# Editing a minibinder against the zebrafish DOCK11 PH domain

Our target is the PH domain of Dedicator of cytokinesis protein 11 from Danio rerio.

Target sequence: GVMKQGWLQKANINSSLSVSMKVFKRRYFYLSQLPDGSYILNSYKDEKNYKESKGSIYLDSCIDVVPCPKMRRNGFELKMQERYSHYLAADSEAEMEDWVNTIKQALL

Starting minibinder: MSRRERREARRFARHRDRLIRQARDAEDREDIALDGRTYLRDRFGDEDEDIRRLRAAFERAIRAAQ

A model of the two together, with the target as the first chain:
């Protein structure tokens, strides 16, 4: 089932741009547990468009989640095994902390 | 707002305008413009006349992409 959902901003995985120059796109995210017990973050254009996912992050490859306010206001980083990090930002510090804590639980 | 901050804001806006011109489709143009409008408010606030003008340009780009 869905553990948490809501609007986040997500940067493209692009190492050529400085942190301040990264483009963050506003997407609706669902954090869900798959039948095998692992977790997935799916993103969509909005909360009503389930037909086409804009991206998926499989948390079985995620090694840590940490606040990253220097990168973006209310930002956090998903550190991935053997690939570039995902950078996200919430609409408030409280929502960022809730996302980070919820994802940390999913990683345990 | 300082002269340096004003220069920073204009440089940022020019960079985003280049990305909009290079974008593949209307969805990407809208996304880039939305991000630019948000970034300028978050970094510089929305009280300065030059910032309002730059944000208005992004607002026009958003509407044009819709």

Every structure and binding outcome we discuss is a computational estimate, and none has been measured.

## Round 1: Arg16Glu + Asp31Tyr

On the binder's first helix, Arg16 hydrogen-bonds to the backbone of target Met21 and Lys22 and rests against Val23. On its second helix, Asp31 lies against target Lys25 and forms a salt bridge with Arg27.

The pair is predicted to impair binding, so the start remains our working design. The variant cannot be placed reliably on the target, perhaps because glutamate cannot donate arginine's hydrogen bonds and tyrosine lacks aspartate's charge.

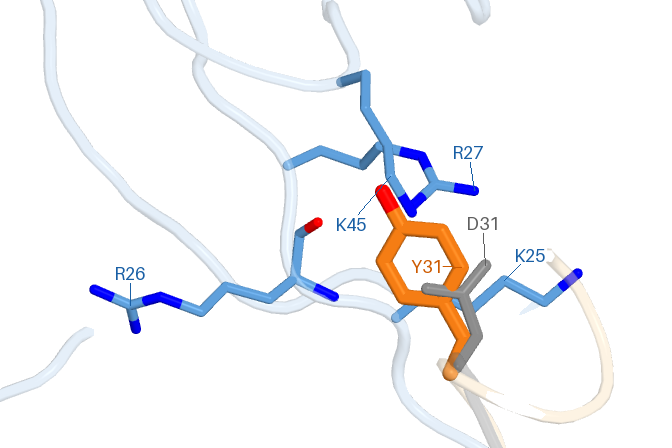
Asp31Tyr overlaid on the earlier pose, with the old side chain gray, the new one orange, and target Lys25, Arg26, Arg27 and Lys45 blue. The close-ups each come from a single predicted structure, whose polar contacts are dashed; the text follows the consensus of the predictions, so the two can differ.

## Round 2: Asp28Arg + Asp35Phe

Binder Asp28 pairs with target Lys25. Further along the second helix, Asp35 touches target Val23 and Phe24, hydrogen-bonds to the Phe24 backbone and forms a salt bridge with Arg72.

Predicted binding is weaker, and no convincing arrangement emerges. We have probably removed two acids that suit this basic surface.

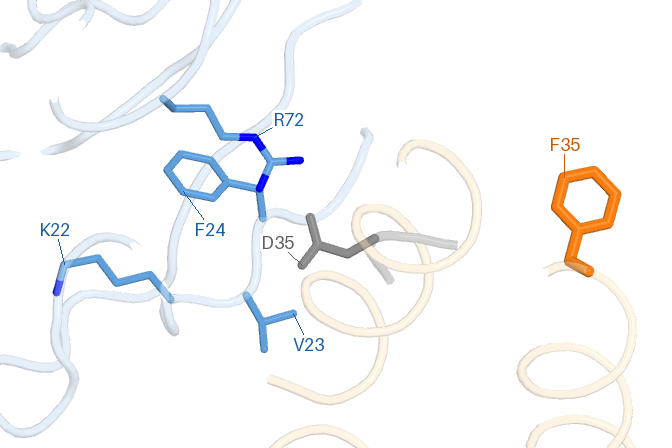
Asp35Phe on the earlier pose, beside target Val23, Phe24 and Arg72.

## Round 3: Phe12Ile + His15Asp

Back on the binder's first helix, Phe12 only grazes target Ser20, while His15 leans on target Met21.

This variant outperforms the start in silico by a wide margin and becomes the working design. Ile12 has no consistent contact, and Asp15 still meets Met21. Binder Arg11 gains a hydrogen bond to target Ser20, and binder Arg16 now sits near the similarly charged target Arg72. These contacts hardly explain so large a gain, though added negative charge may suit the basic site.

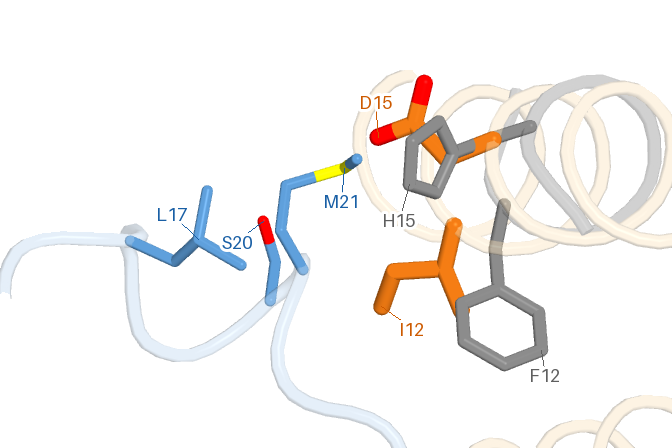
His15Asp and Phe12Ile with target Leu17, Ser20 and Met21.

## Round 4: Glu27Tyr + Tyr39Asn

On the binder's second helix, Glu27 forms salt bridges with target Lys45 and Lys54, and Tyr39 lies against target Ser20 and Arg72.

The calculation strongly disfavors these edits and leaves the binding geometry uncertain. Losing the acid, the ring's broad surface or both could be responsible.

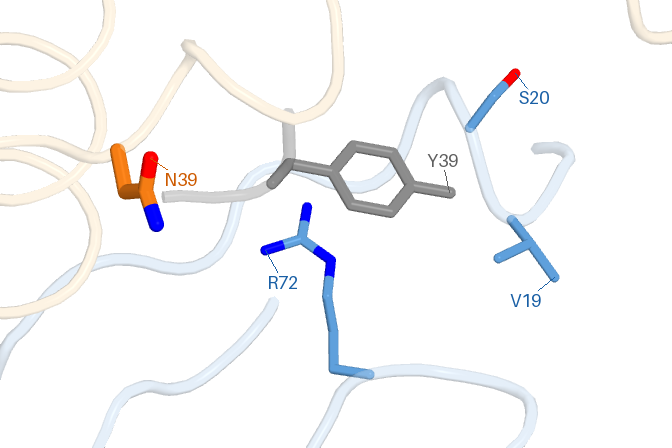
Tyr39Asn on the earlier pose, near target Val19, Ser20 and Arg72.

## Round 5: Asp31Lys + Tyr39Lys

Now lysines replace binder Asp31, the partner of target Arg27, and binder Tyr39, the neighbor of target Ser20 and Arg72.

Predicted binding is far weaker. We have no trustworthy new contacts, but each lysine would bring positive charge toward a target arginine, so repulsion is plausible.

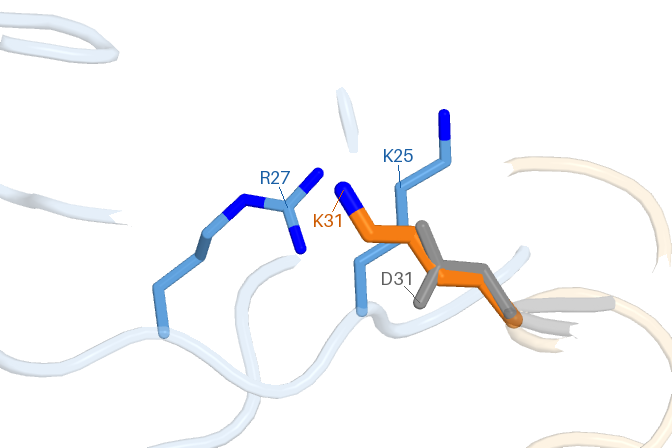
Asp31Lys on the earlier pose, with target Lys25 and Arg27.

## Round 6: Arg11Lys + Glu27Tyr

Binder Arg11 hydrogen-bonds to target Ser20, and binder Glu27 pairs with target Lys45 and Lys54.

Together the edits are predicted to be very harmful, and the complex is poorly defined. The shared feature with round 4 is Glu27Tyr, which casts suspicion on the lost acid, although lysine may also miss arginine's hydrogen bond.

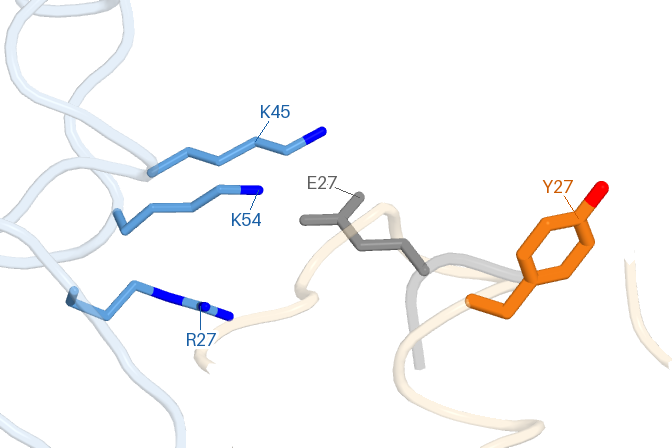
Glu27Tyr on the earlier pose, among target Arg27, Lys45 and Lys54.

## Round 7: Ala26Pro + Thr38Arg

In the binder's second helix, Ala26 makes no lasting contact with the target, and Thr38 just brushes target Gln9.

The pair is predicted to improve binding, and we carry both forward. Pro26 also lacks a steady partner, while Arg38 settles against Gln9. Binder Ile32 picks up target Val23, and binder Arg11 loses its bond to target Ser20. Arginine's reach may help, or proline may adjust the early part of the helix; we cannot separate the two.

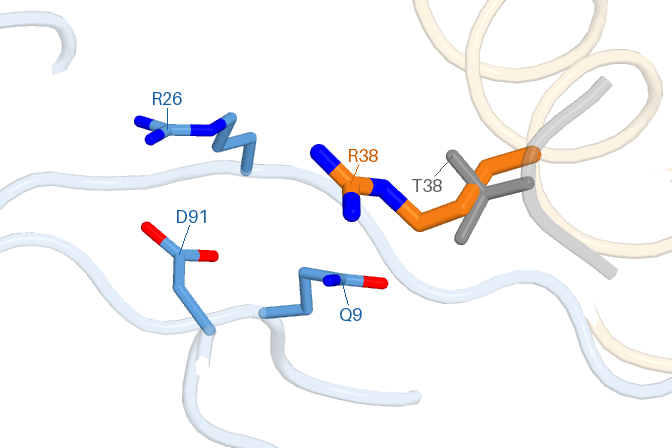
Thr38Arg with target Gln9, Arg26 and Asp91.

## Round 8: Arg16Gln + Glu27Ile

At this point binder Arg16 hydrogen-bonds to the backbone of target Ser20 and Lys22, touches Met21 and sits near Arg72. Binder Glu27 pairs with target Lys54.

The variant badly underperforms the working design in silico, with no dependable placement. Glutamine may be too short to make the same backbone bonds, and isoleucine cannot form a salt bridge.

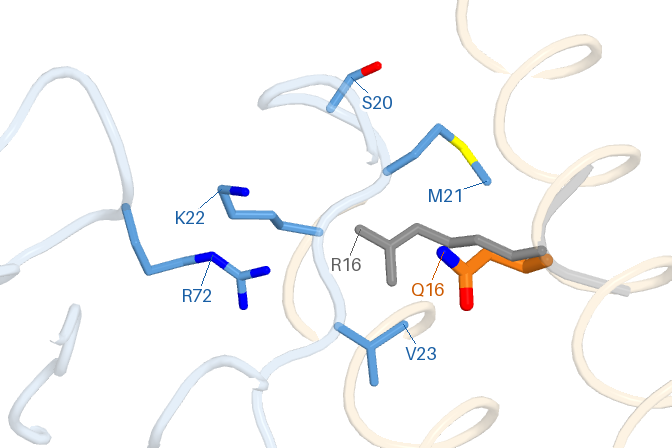
Arg16Gln on the earlier pose, beside target Ser20, Met21, Lys22 and Arg72.

## Round 9: Asp35Ser + Arg38Glu

Binder Asp35 links the target's Phe24 backbone and Arg72, while binder Arg38 rests on target Gln9.

These edits are predicted to impair binding severely, and their contacts are uncertain. An acid at position 38 apparently cannot stand in for one at 35, though losing arginine may carry its own cost.

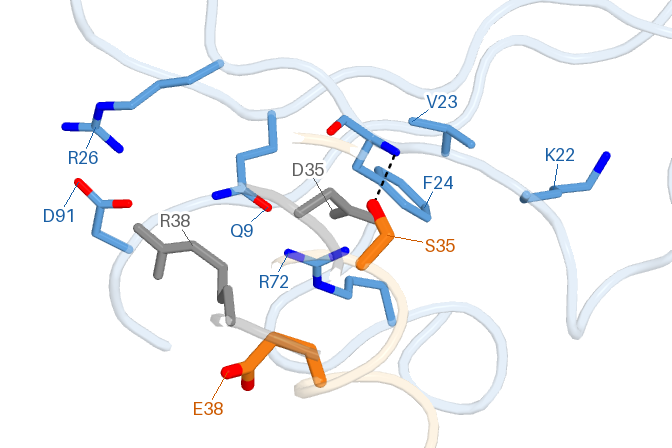
Asp35Ser and Arg38Glu with target Gln9, Phe24 and Arg72.

## Round 10: Arg38Met + Tyr39Phe

Here we roughly preserve the shapes of binder Arg38, against target Gln9, and binder Tyr39, against target Ser20.

The result is heavily disfavored by the calculation, which finds no clear way to seat it. Shape alone seems insufficient: arginine's charged tip, tyrosine's hydroxyl or both may matter beside these polar partners.

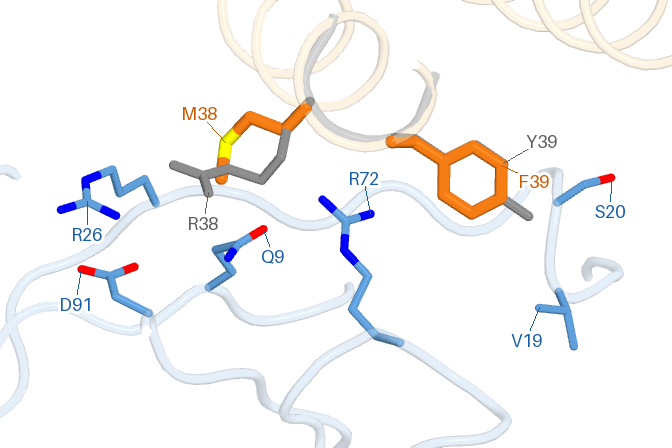
Arg38Met and Tyr39Phe with target Gln9, Ser20 and Arg72.

## Round 11: Arg16Leu + Arg38Glu

Both edits replace binder arginines: Arg16, which bonds to the backbone of target Ser20 and Lys22, and Arg38, which meets target Gln9.

Predicted binding is much weaker, without a reliable structure to inspect. Making the binder more negative is evidently no general recipe, probably because specific contacts matter too. Leucine's side chain, for example, offers no hydrogen bonds.

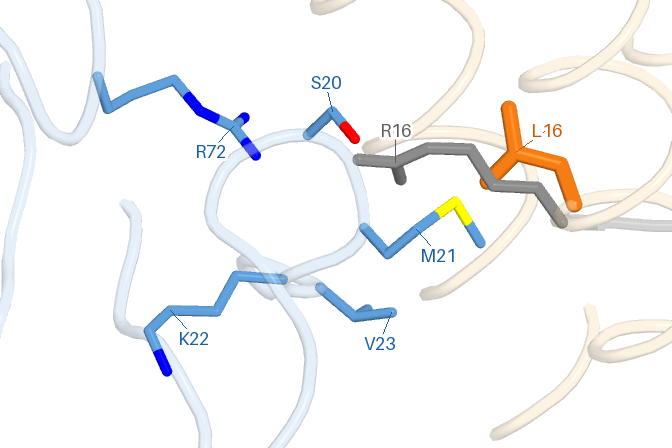
Arg16Leu on the earlier pose, near target Ser20, Met21 and Lys22.

## Round 12: Asp31Glu + Ile32Met

Binder Asp31 touches target Lys25 and pairs with Arg27. Next door, binder Ile32 lies on target Val23.

The edits are predicted to be helpful, and both join the working design. Glu31 and Met32 keep the same partners, while binder Glu27 loses its salt bridge to target Lys54. The contacts leave the gain unexplained, but longer, more flexible side chains might reach those partners more comfortably.

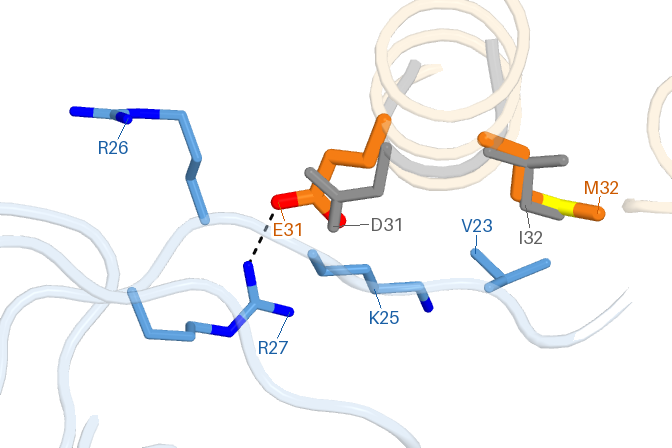
Asp31Glu and Ile32Met with target Val23, Lys25 and Arg27.

## Round 13: Ile12Lys + Tyr39Leu

In the working design, Ile12 and Tyr39 now both touch target Ser20, one from each helix.

This combination underperforms sharply in silico, and its position on the target is unresolved. Leucine may be a poor substitute for the hydroxyl-bearing ring, and lysine adds positive charge near an already basic site.

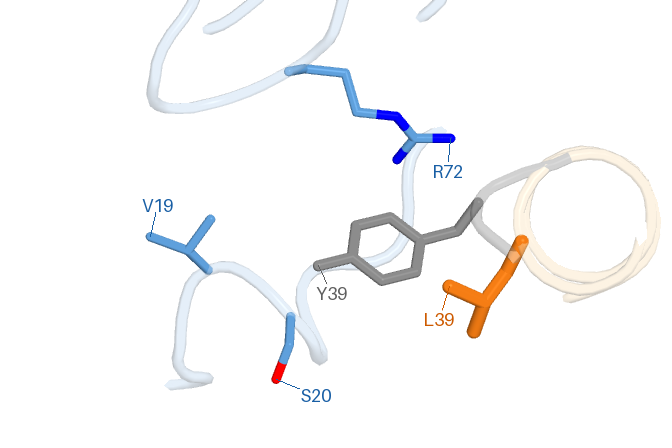
Tyr39Leu on the earlier pose, with target Val19, Ser20 and Arg72.

## Round 14: Glu27Lys + Asp42Gly

These acids bracket the contacts of the binder's second helix: Glu27 pairs with target Lys45, and Asp42 with target Arg73.

Replacing them is predicted to be very harmful, and no credible binding mode appears. Both salt bridges are presumably lost, and glycine may also loosen the helix.

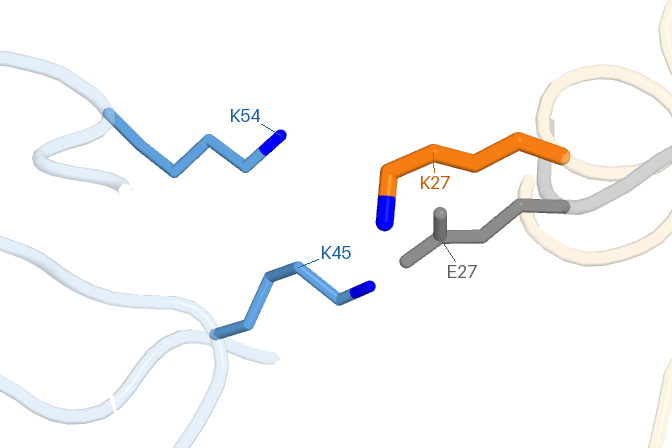
Glu27Lys on the earlier pose, beside target Lys45 and Lys54.

## Round 15: Glu27Gln + Asp35Asn

Amides of similar size replace binder Glu27, which pairs with target Lys45, and binder Asp35, which engages target Arg72 and the Phe24 backbone.

The calculation strongly disfavors the pair and cannot settle its contacts. Since shape changes so little, negative charge probably matters at one or both positions.

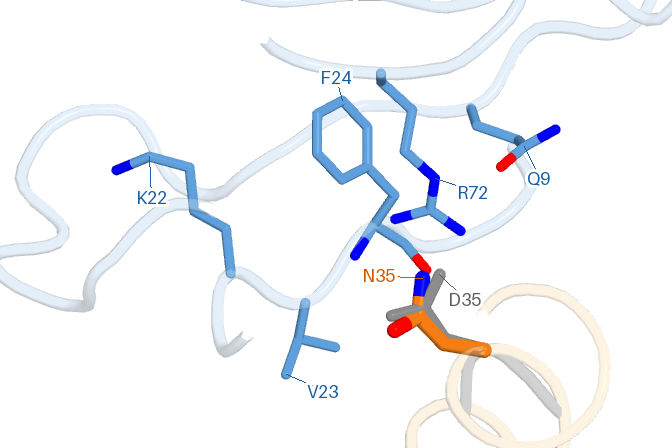
Asp35Asn on the earlier pose, near target Val23, Phe24 and Arg72.

## Round 16: Asp28Trp + Asp35Met

Larger, hydrophobic residues replace binder Asp28, the partner of target Lys25, and binder Asp35, which meets target Val23, Phe24 and Arg72.

Predicted binding is far weaker, and the fit is uncertain. As in round 2, added bulk seems unable to make up for the lost salt bridges.

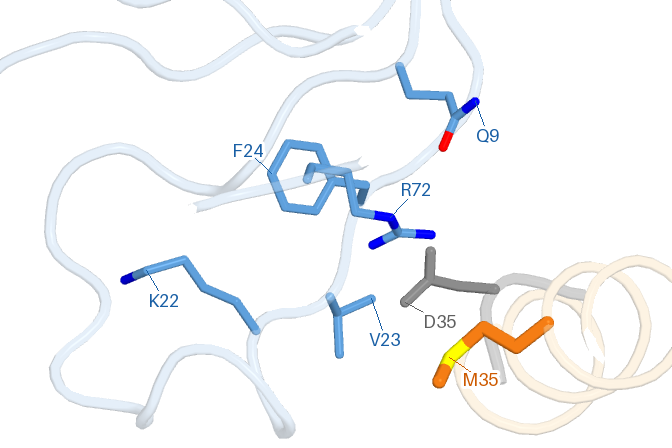
Asp35Met on the earlier pose, with target Val23, Phe24 and Arg72.

## What this target wants from a binder

The best design comes from round 12 and carries Phe12Ile + His15Asp + Ala26Pro + Asp31Glu + Ile32Met + Thr38Arg. Its predicted binding is far stronger than the start's, and its interface is modelled with confidence.

Final sequence: MSRRERREARRIARDRDRLIRQARDPEDREEMALDGRRYLRDRFGDEDEDIRRLRAAFERAIRAAQ

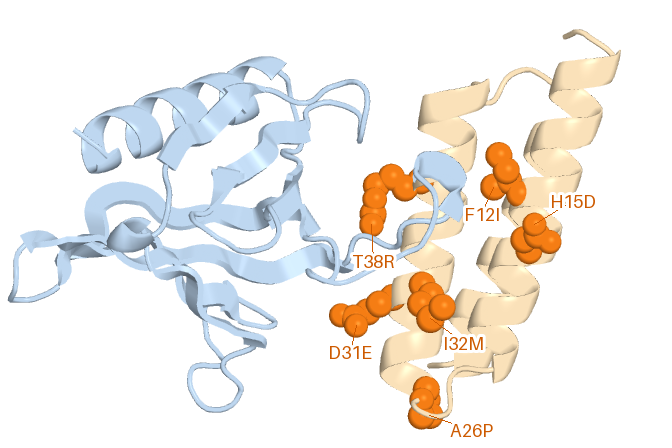
The whole final complex, with the target pale blue, the binder pale orange and side chains that differ from the start as orange spheres.

The predictions favor a stripe of acids along the binder's second helix. Glu27, Asp28, Glu31, Asp35 and Asp42 meet target Lys45, Lys25, Arg27, Arg72 and Arg73, respectively, and Asp35 also bonds to the target's Phe24 backbone. Alongside them, the favored design has hydrophobic Met32 on target Val23, long, polar Arg38 hydrogen-bonded to target Gln9, and Tyr39 on target Ser20.

On the first helix, the predictions favor Arg16 bonding to the backbone of target Ser20 and Lys22, even though it lies near target Arg72, as binder Arg38 does. Binder Ile12 covers target Ser20, while binder Asp15 and Leu19 rest on target Met21.

The calculation disfavors variants that neutralize or reverse the acid stripe, or that replace Arg16, Arg38 or Tyr39. Because every round changes two residues, each single-position preference remains an inference. The favored rounds all preserve the acid stripe and Arg16 while adjusting side chains within and around that pattern.